# Antibody Fv variants against a putative endonuclease

The target is a putative endonuclease from Rhodobacterales.

Target sequence: MSTEILPPALDARRQTGRASYEDGVAAEDGVARHYEGLGARVVARRWRGPGGEIDLVCVQGVDIVFVEVKKAETHDEAAMRLSGTQLARICASAEAWLADHDSGLACARVDLALVDGAGRIAVIENVSLV

Starting Fv, with heavy (HC) and light (LC) chains each numbered sequentially: VH: EVQLVQSGAEVKKPGASVKVSCKASGYTYTTYIMHWVRQAPGQGLEWIGYIIPGYGYTTYARKFQGRVTMTADTSTSTVYMELSSLRSEDTAVYYCARLPVLPGEGISYWGQGTLVTVSS VL: DVQVTQSPSSLSASVGDRVTITCRSSQSPVSDDGYNEFSWYLHKPGKAPQLLIYEVSNRASGVPDRFSGSGSGTDFTLTISSLQPEDFATYYCQQEYDDIFTFGQGTKVEIK

All structures and effects on binding are computed from a model's assessment of the interface, not measured.

## Round 1: HC Y29I + HC T30V

The predicted outcome of HC Y29I + HC T30V is binding comparable to the starting design, which remains the reference. In CDR-H1, HC I29 loses a marginal contact with target E95, while HC V30 exchanges hydrogen bonds to that glutamate for packing against target V130. The nonpolar contact may offset the polar losses.

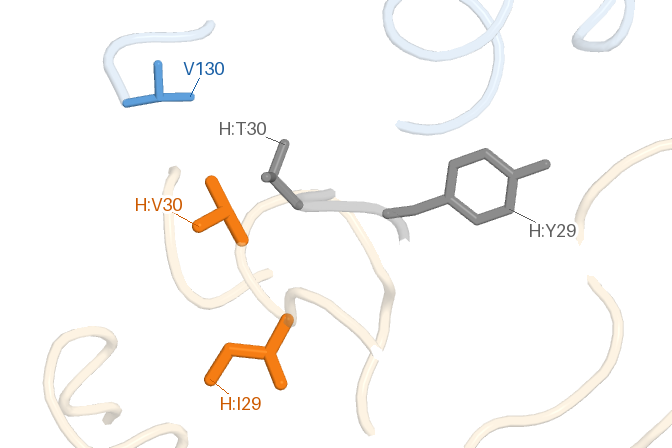
HC Y29I + HC T30V near target V130, with the old binder superposed on the new pose (old side chains gray, new orange, target blue). These views use one predicted model apiece and draw its polar contacts as dashes; the text goes by what most predictions agree on, which may be fewer bonds.

## Round 2: HC L102F + HC P103S

If tested, HC L102F + HC P103S should come out behind the reference. The original CDR-H3 pair rests against target G51, R89 and A92. The variant cannot be placed reliably, so any penalty from phenylalanine's bulk or lost proline rigidity is conjecture.

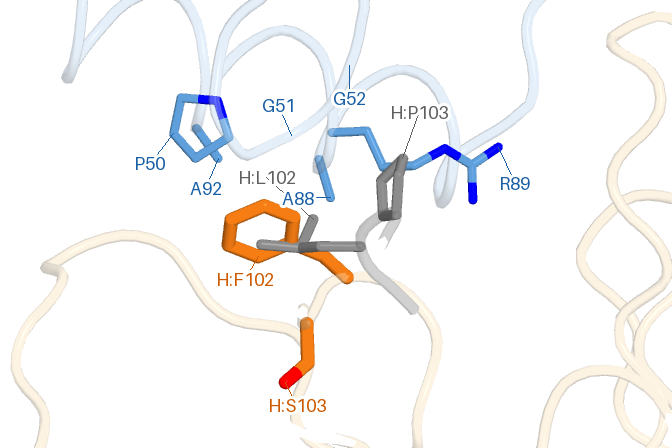
HC L102F + HC P103S with target G51, R89 and A92.

## Round 3: HC T28Y + HC Y50S

HC T28Y + HC Y50S is not expected to move binding. HC position 28 makes no stable contact either way. In CDR-H2, serine gives up the tyrosine's packing and hydrogen bond with target T85. A new salt bridge between LC D33 and target R89 may compensate.

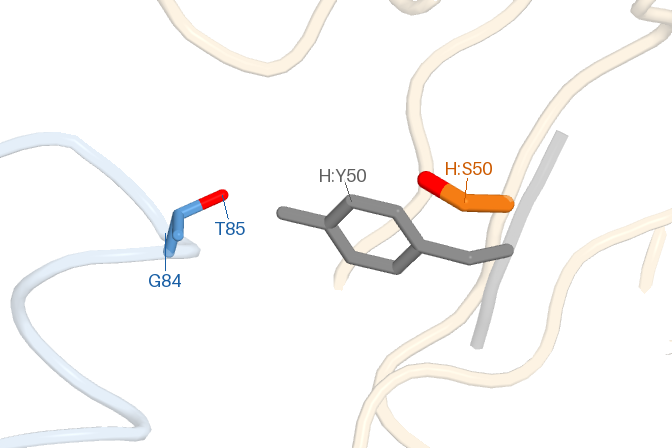
HC Y50S with target G84 and T85.

## Round 4: HC T30I + LC D99N

For HC T30I + LC D99N, the computed difference in binding is negligible. HC I30 packs against target E95 instead of hydrogen-bonding to it. In CDR-L3, LC N99 loses the bonds to target T85 but still touches target S83 and bonds to the target G84 backbone, suggesting that a neutral amide can serve here.

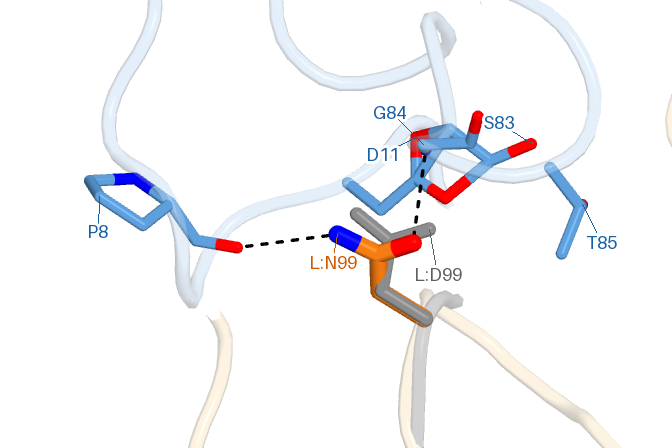
LC D99N near target S83, G84 and T85, with the old binder superposed on the new pose.

## Round 5: HC Y29N + HC P103Y

HC Y29N + HC P103Y has essentially no effect on predicted binding. HC position 29 still grazes target E95, while HC Y103 lies against target G51 and G52 rather than G51 and R89. The pose shifts, and LC E37 loses its salt bridge to target R89. The glycines may leave room for an aromatic ring.

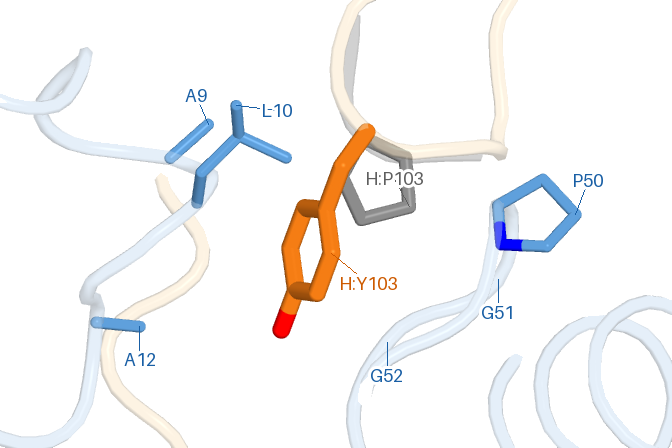
HC P103Y near target P50, G51 and G52, with the old binder superposed on the new pose.

## Round 6: HC V101N + LC Y35H

With HC V101N + LC Y35H in the binder, predicted affinity rises sharply, and this variant becomes the reference. In CDR-H3, valine already touches target T85 and bonds to target R89 through its backbone. Asparagine engages both, adding a hydrogen bond to the T85 backbone and packing against R89.

In CDR-L1, LC position 35 moves from grazing target G52 and E53 to packing against target R89, whose salt bridge passes from LC E37 to LC D33. A better polar network around this arginine may explain the gain, though neither change is isolated.

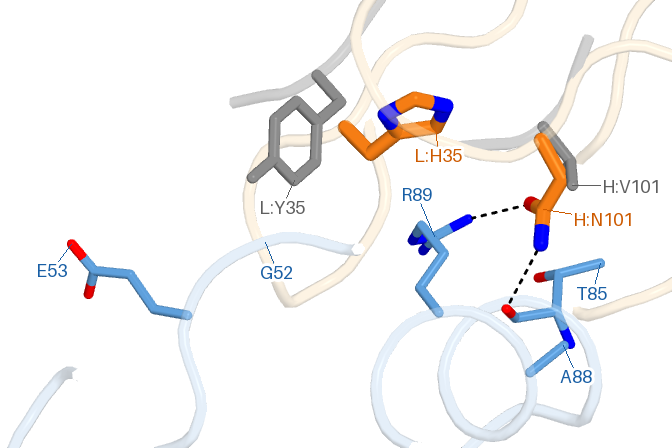
HC V101N + LC Y35H with target G52, E53, T85 and R89.

## Round 7: HC Y57H + HC P103N

The modelled outcome of HC Y57H + HC P103N is a large loss of binding. In the reference, HC Y57 rests on target G84 and HC P103 on target G51. More polar replacements may cover these glycines poorly, but the variant's pose is too uncertain to tell.

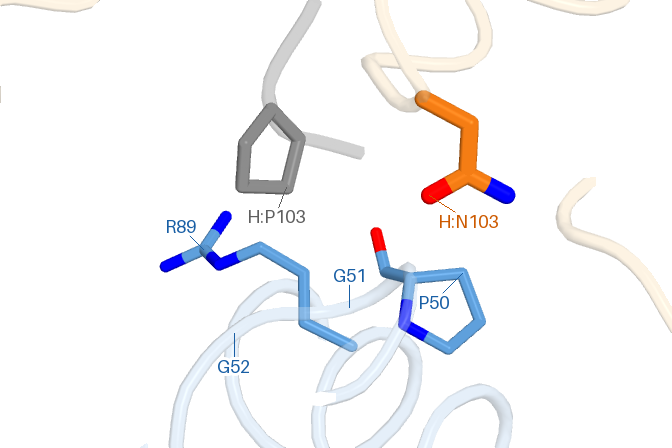
HC P103N near target P50, G51 and G52, with the variant superposed on the reference pose.

## Round 8: HC Y55L + LC H35Y

HC Y55L + LC H35Y is predicted to come out ahead of the reference and replaces it. In CDR-H2, leucine keeps the contact with target S128 and trades target C91 for L87, plausibly a better aliphatic fit. CDR-H1 also gains contacts with target E95. The restored LC Y35 packs against target R89 as histidine does, suggesting that histidine is dispensable.

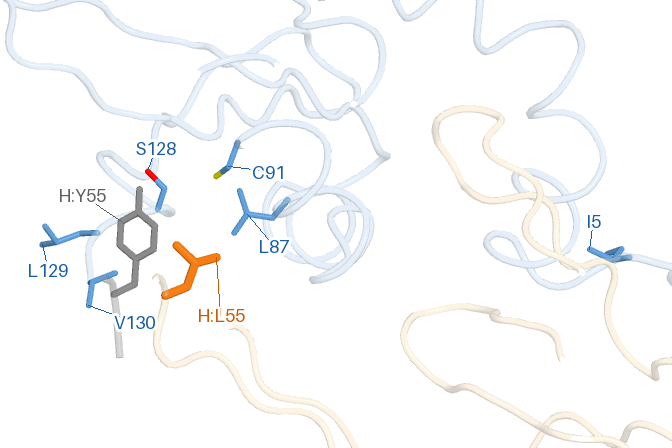
HC Y55L with target L87, C91 and S128.

## Round 9: HC L55Y + LC D32N

HC L55Y + LC D32N is expected to impair binding severely. HC Y55 returns from target L87 to C91, and HC T30 loses its hydrogen bonds to target E95. In CDR-L1, LC N32 forfeits salt bridges to target K70 and R81, bonding instead to the R81 backbone. Both the lost charge pairing and the altered packing may contribute.

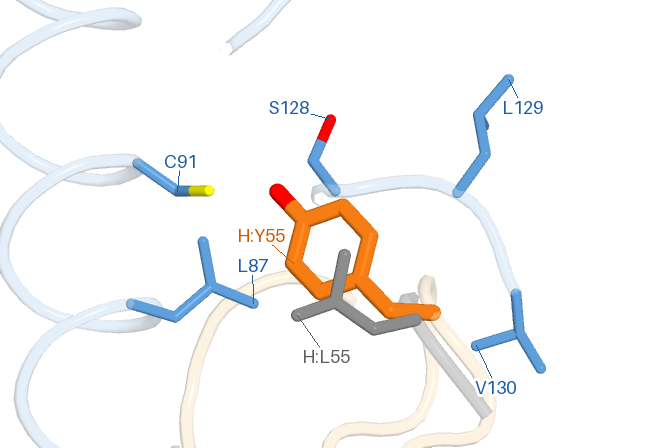
HC L55Y with target L87, C91 and S128.

## Round 10: HC P103L + LC S31T

For HC P103L + LC S31T, computed binding decreases. HC L103 exchanges target G51 for G52 and forms a backbone hydrogen bond with target P50. LC position 31, previously brushing target R89, bonds to target R18. Losses nearby may outweigh these additions: LC D32 releases target K70, and LC D33 leaves target Q86.

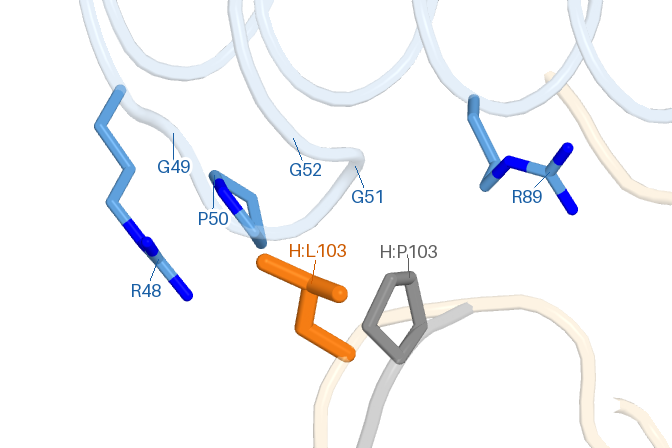
HC P103L with target P50, G51 and G52.

## Round 11: HC I52F + HC N101S

HC I52F + HC N101S greatly weakens predicted binding. In CDR-H2, phenylalanine meets target L87, A88 and C91, whereas isoleucine sits on target G84. HC S101, perhaps too short, loses the hydrogen bonds to target T85 and R89. The pose shifts, and HC Y29 and HC T30 disengage from target E95. Either change could be responsible.

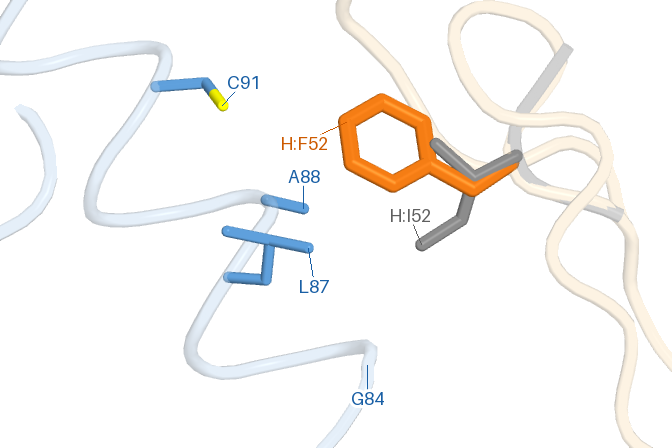
HC I52F near target G84, L87, A88 and C91, with the old binder superposed on the new pose.

## Round 12: HC N101Q + LC D99G

When HC N101Q + LC D99G is introduced, modelled affinity falls. Glutamine retains an amide but only brushes target A88 and R89, suggesting that length matters. LC G99 lacks the carboxylate and loses the hydrogen bonds to target G84 and T85. The binder shifts, also losing CDR-H1 contacts with target E95.

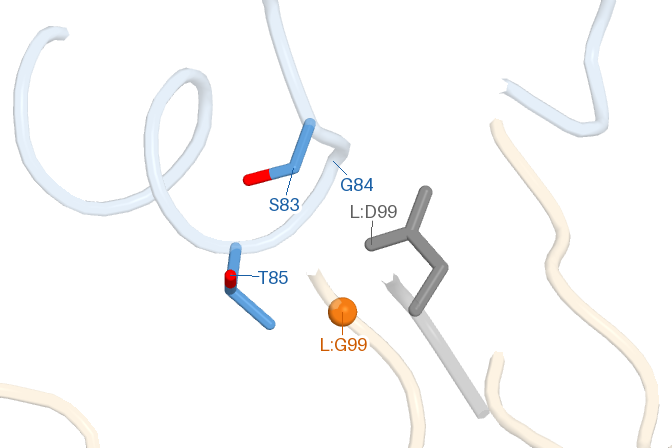
LC D99G with target S83, G84 and T85.

## Round 13: HC I33L + LC V56A

The predicted outcome of HC I33L + LC V56A is about unchanged binding, so the reference stands. In CDR-H1, leucine touches target T85 and A88 more lightly than isoleucine, apparently at little cost. LC position 56, in CDR-L2, has no persistent target contact in either form.

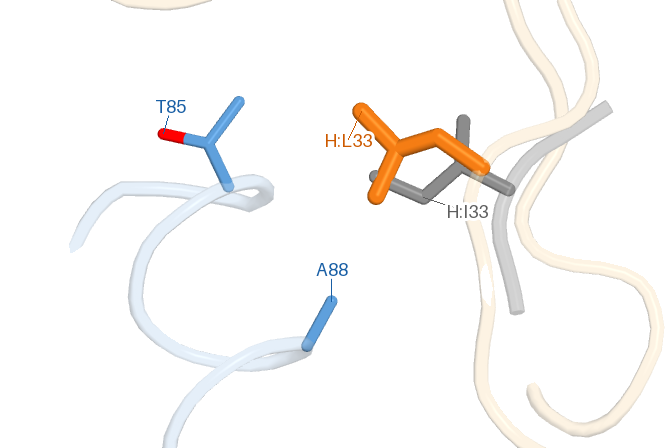
HC I33L with target T85 and A88.

## Round 14: LC D33K + LC D99T

If tested, LC D33K + LC D99T should fall behind the reference. The charge reversal takes LC position 33 from target Q86 and R89 to salt bridges with target D55 and E68. LC T99 keeps target S83 but loses the bonds to target G84 and T85. In the shifted pose, LC E37 and LC E96 pair with target R89, apparently without fully compensating.

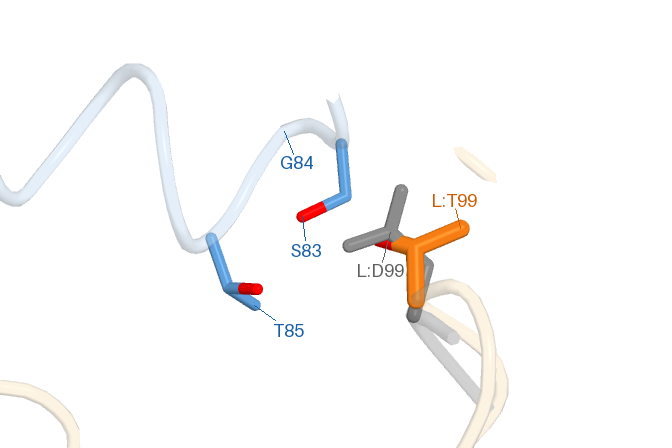
LC D99T with target S83, G84 and T85.

## Round 15: HC T31V + HC P53V

HC T31V + HC P53V is expected to improve binding and is carried forward. HC V31 loses contact with target A88 but keeps target C91 and a backbone hydrogen bond to target E95. HC position 53 makes no stable contact before or after.

Nearby, HC Y57 leaves target G84 to pack against target L87 and bond to the target V127 backbone. Removing proline may let CDR-H2 rearrange, although the two changes are not separated.

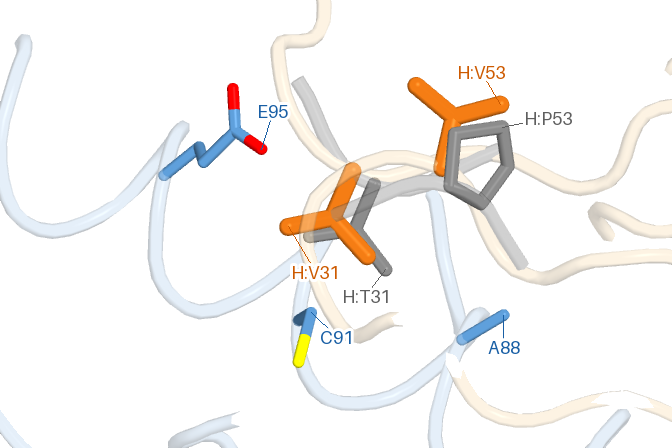
HC T31V + HC P53V with target A88, C91 and E95.

## Final design and target preferences

The best design carries HC T31V + HC P53V + HC Y55L + HC V101N. It is predicted to bind far better than the start, with a confidently modelled interface.

Final sequence: VH: EVQLVQSGAEVKKPGASVKVSCKASGYTYTVYIMHWVRQAPGQGLEWIGYIIVGLGYTTYARKFQGRVTMTADTSTSTVYMELSSLRSEDTAVYYCARLPNLPGEGISYWGQGTLVTVSS VL: DVQVTQSPSSLSASVGDRVTITCRSSQSPVSDDGYNEFSWYLHKPGKAPQLLIYEVSNRASGVPDRFSGSGSGTDFTLTISSLQPEDFATYYCQQEYDDIFTFGQGTKVEIK

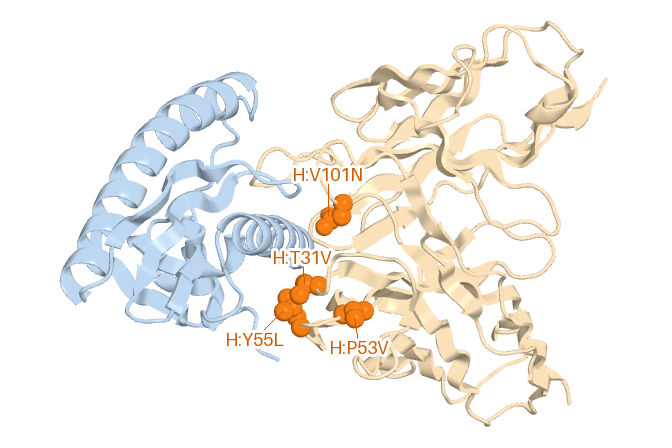
The final complex, with the target pale blue, the binder pale orange and side chains that differ from the start as orange spheres.

The predictions favor a polar network around target T85 and R89. Asparagine at HC 101 bonds to both, and aspartate at LC 99 engages target S83 to T85, with asparagine tolerated. Aspartates at LC 32 and LC 33 complement target K70, R81 and R89.

Around this network, they favor nonpolar packing: HC I52 on target G84, HC L55 and HC Y57 on target L87, HC V31 on target C91, HC L102 on target R89 and A92, and HC P103 on target G51. HC T30 bonds to target E95 but appears replaceable.

Because the changes come in pairs, individual cautions are inferences. The predictions disfavor neutralizing or reversing the CDR-L1 aspartates, shortening or lengthening HC N101, placing glycine or threonine at LC 99, and putting aromatics at HC 52, HC 55 or HC 102. Of the replacements for HC P103, only tyrosine appears in a variant without a predicted loss.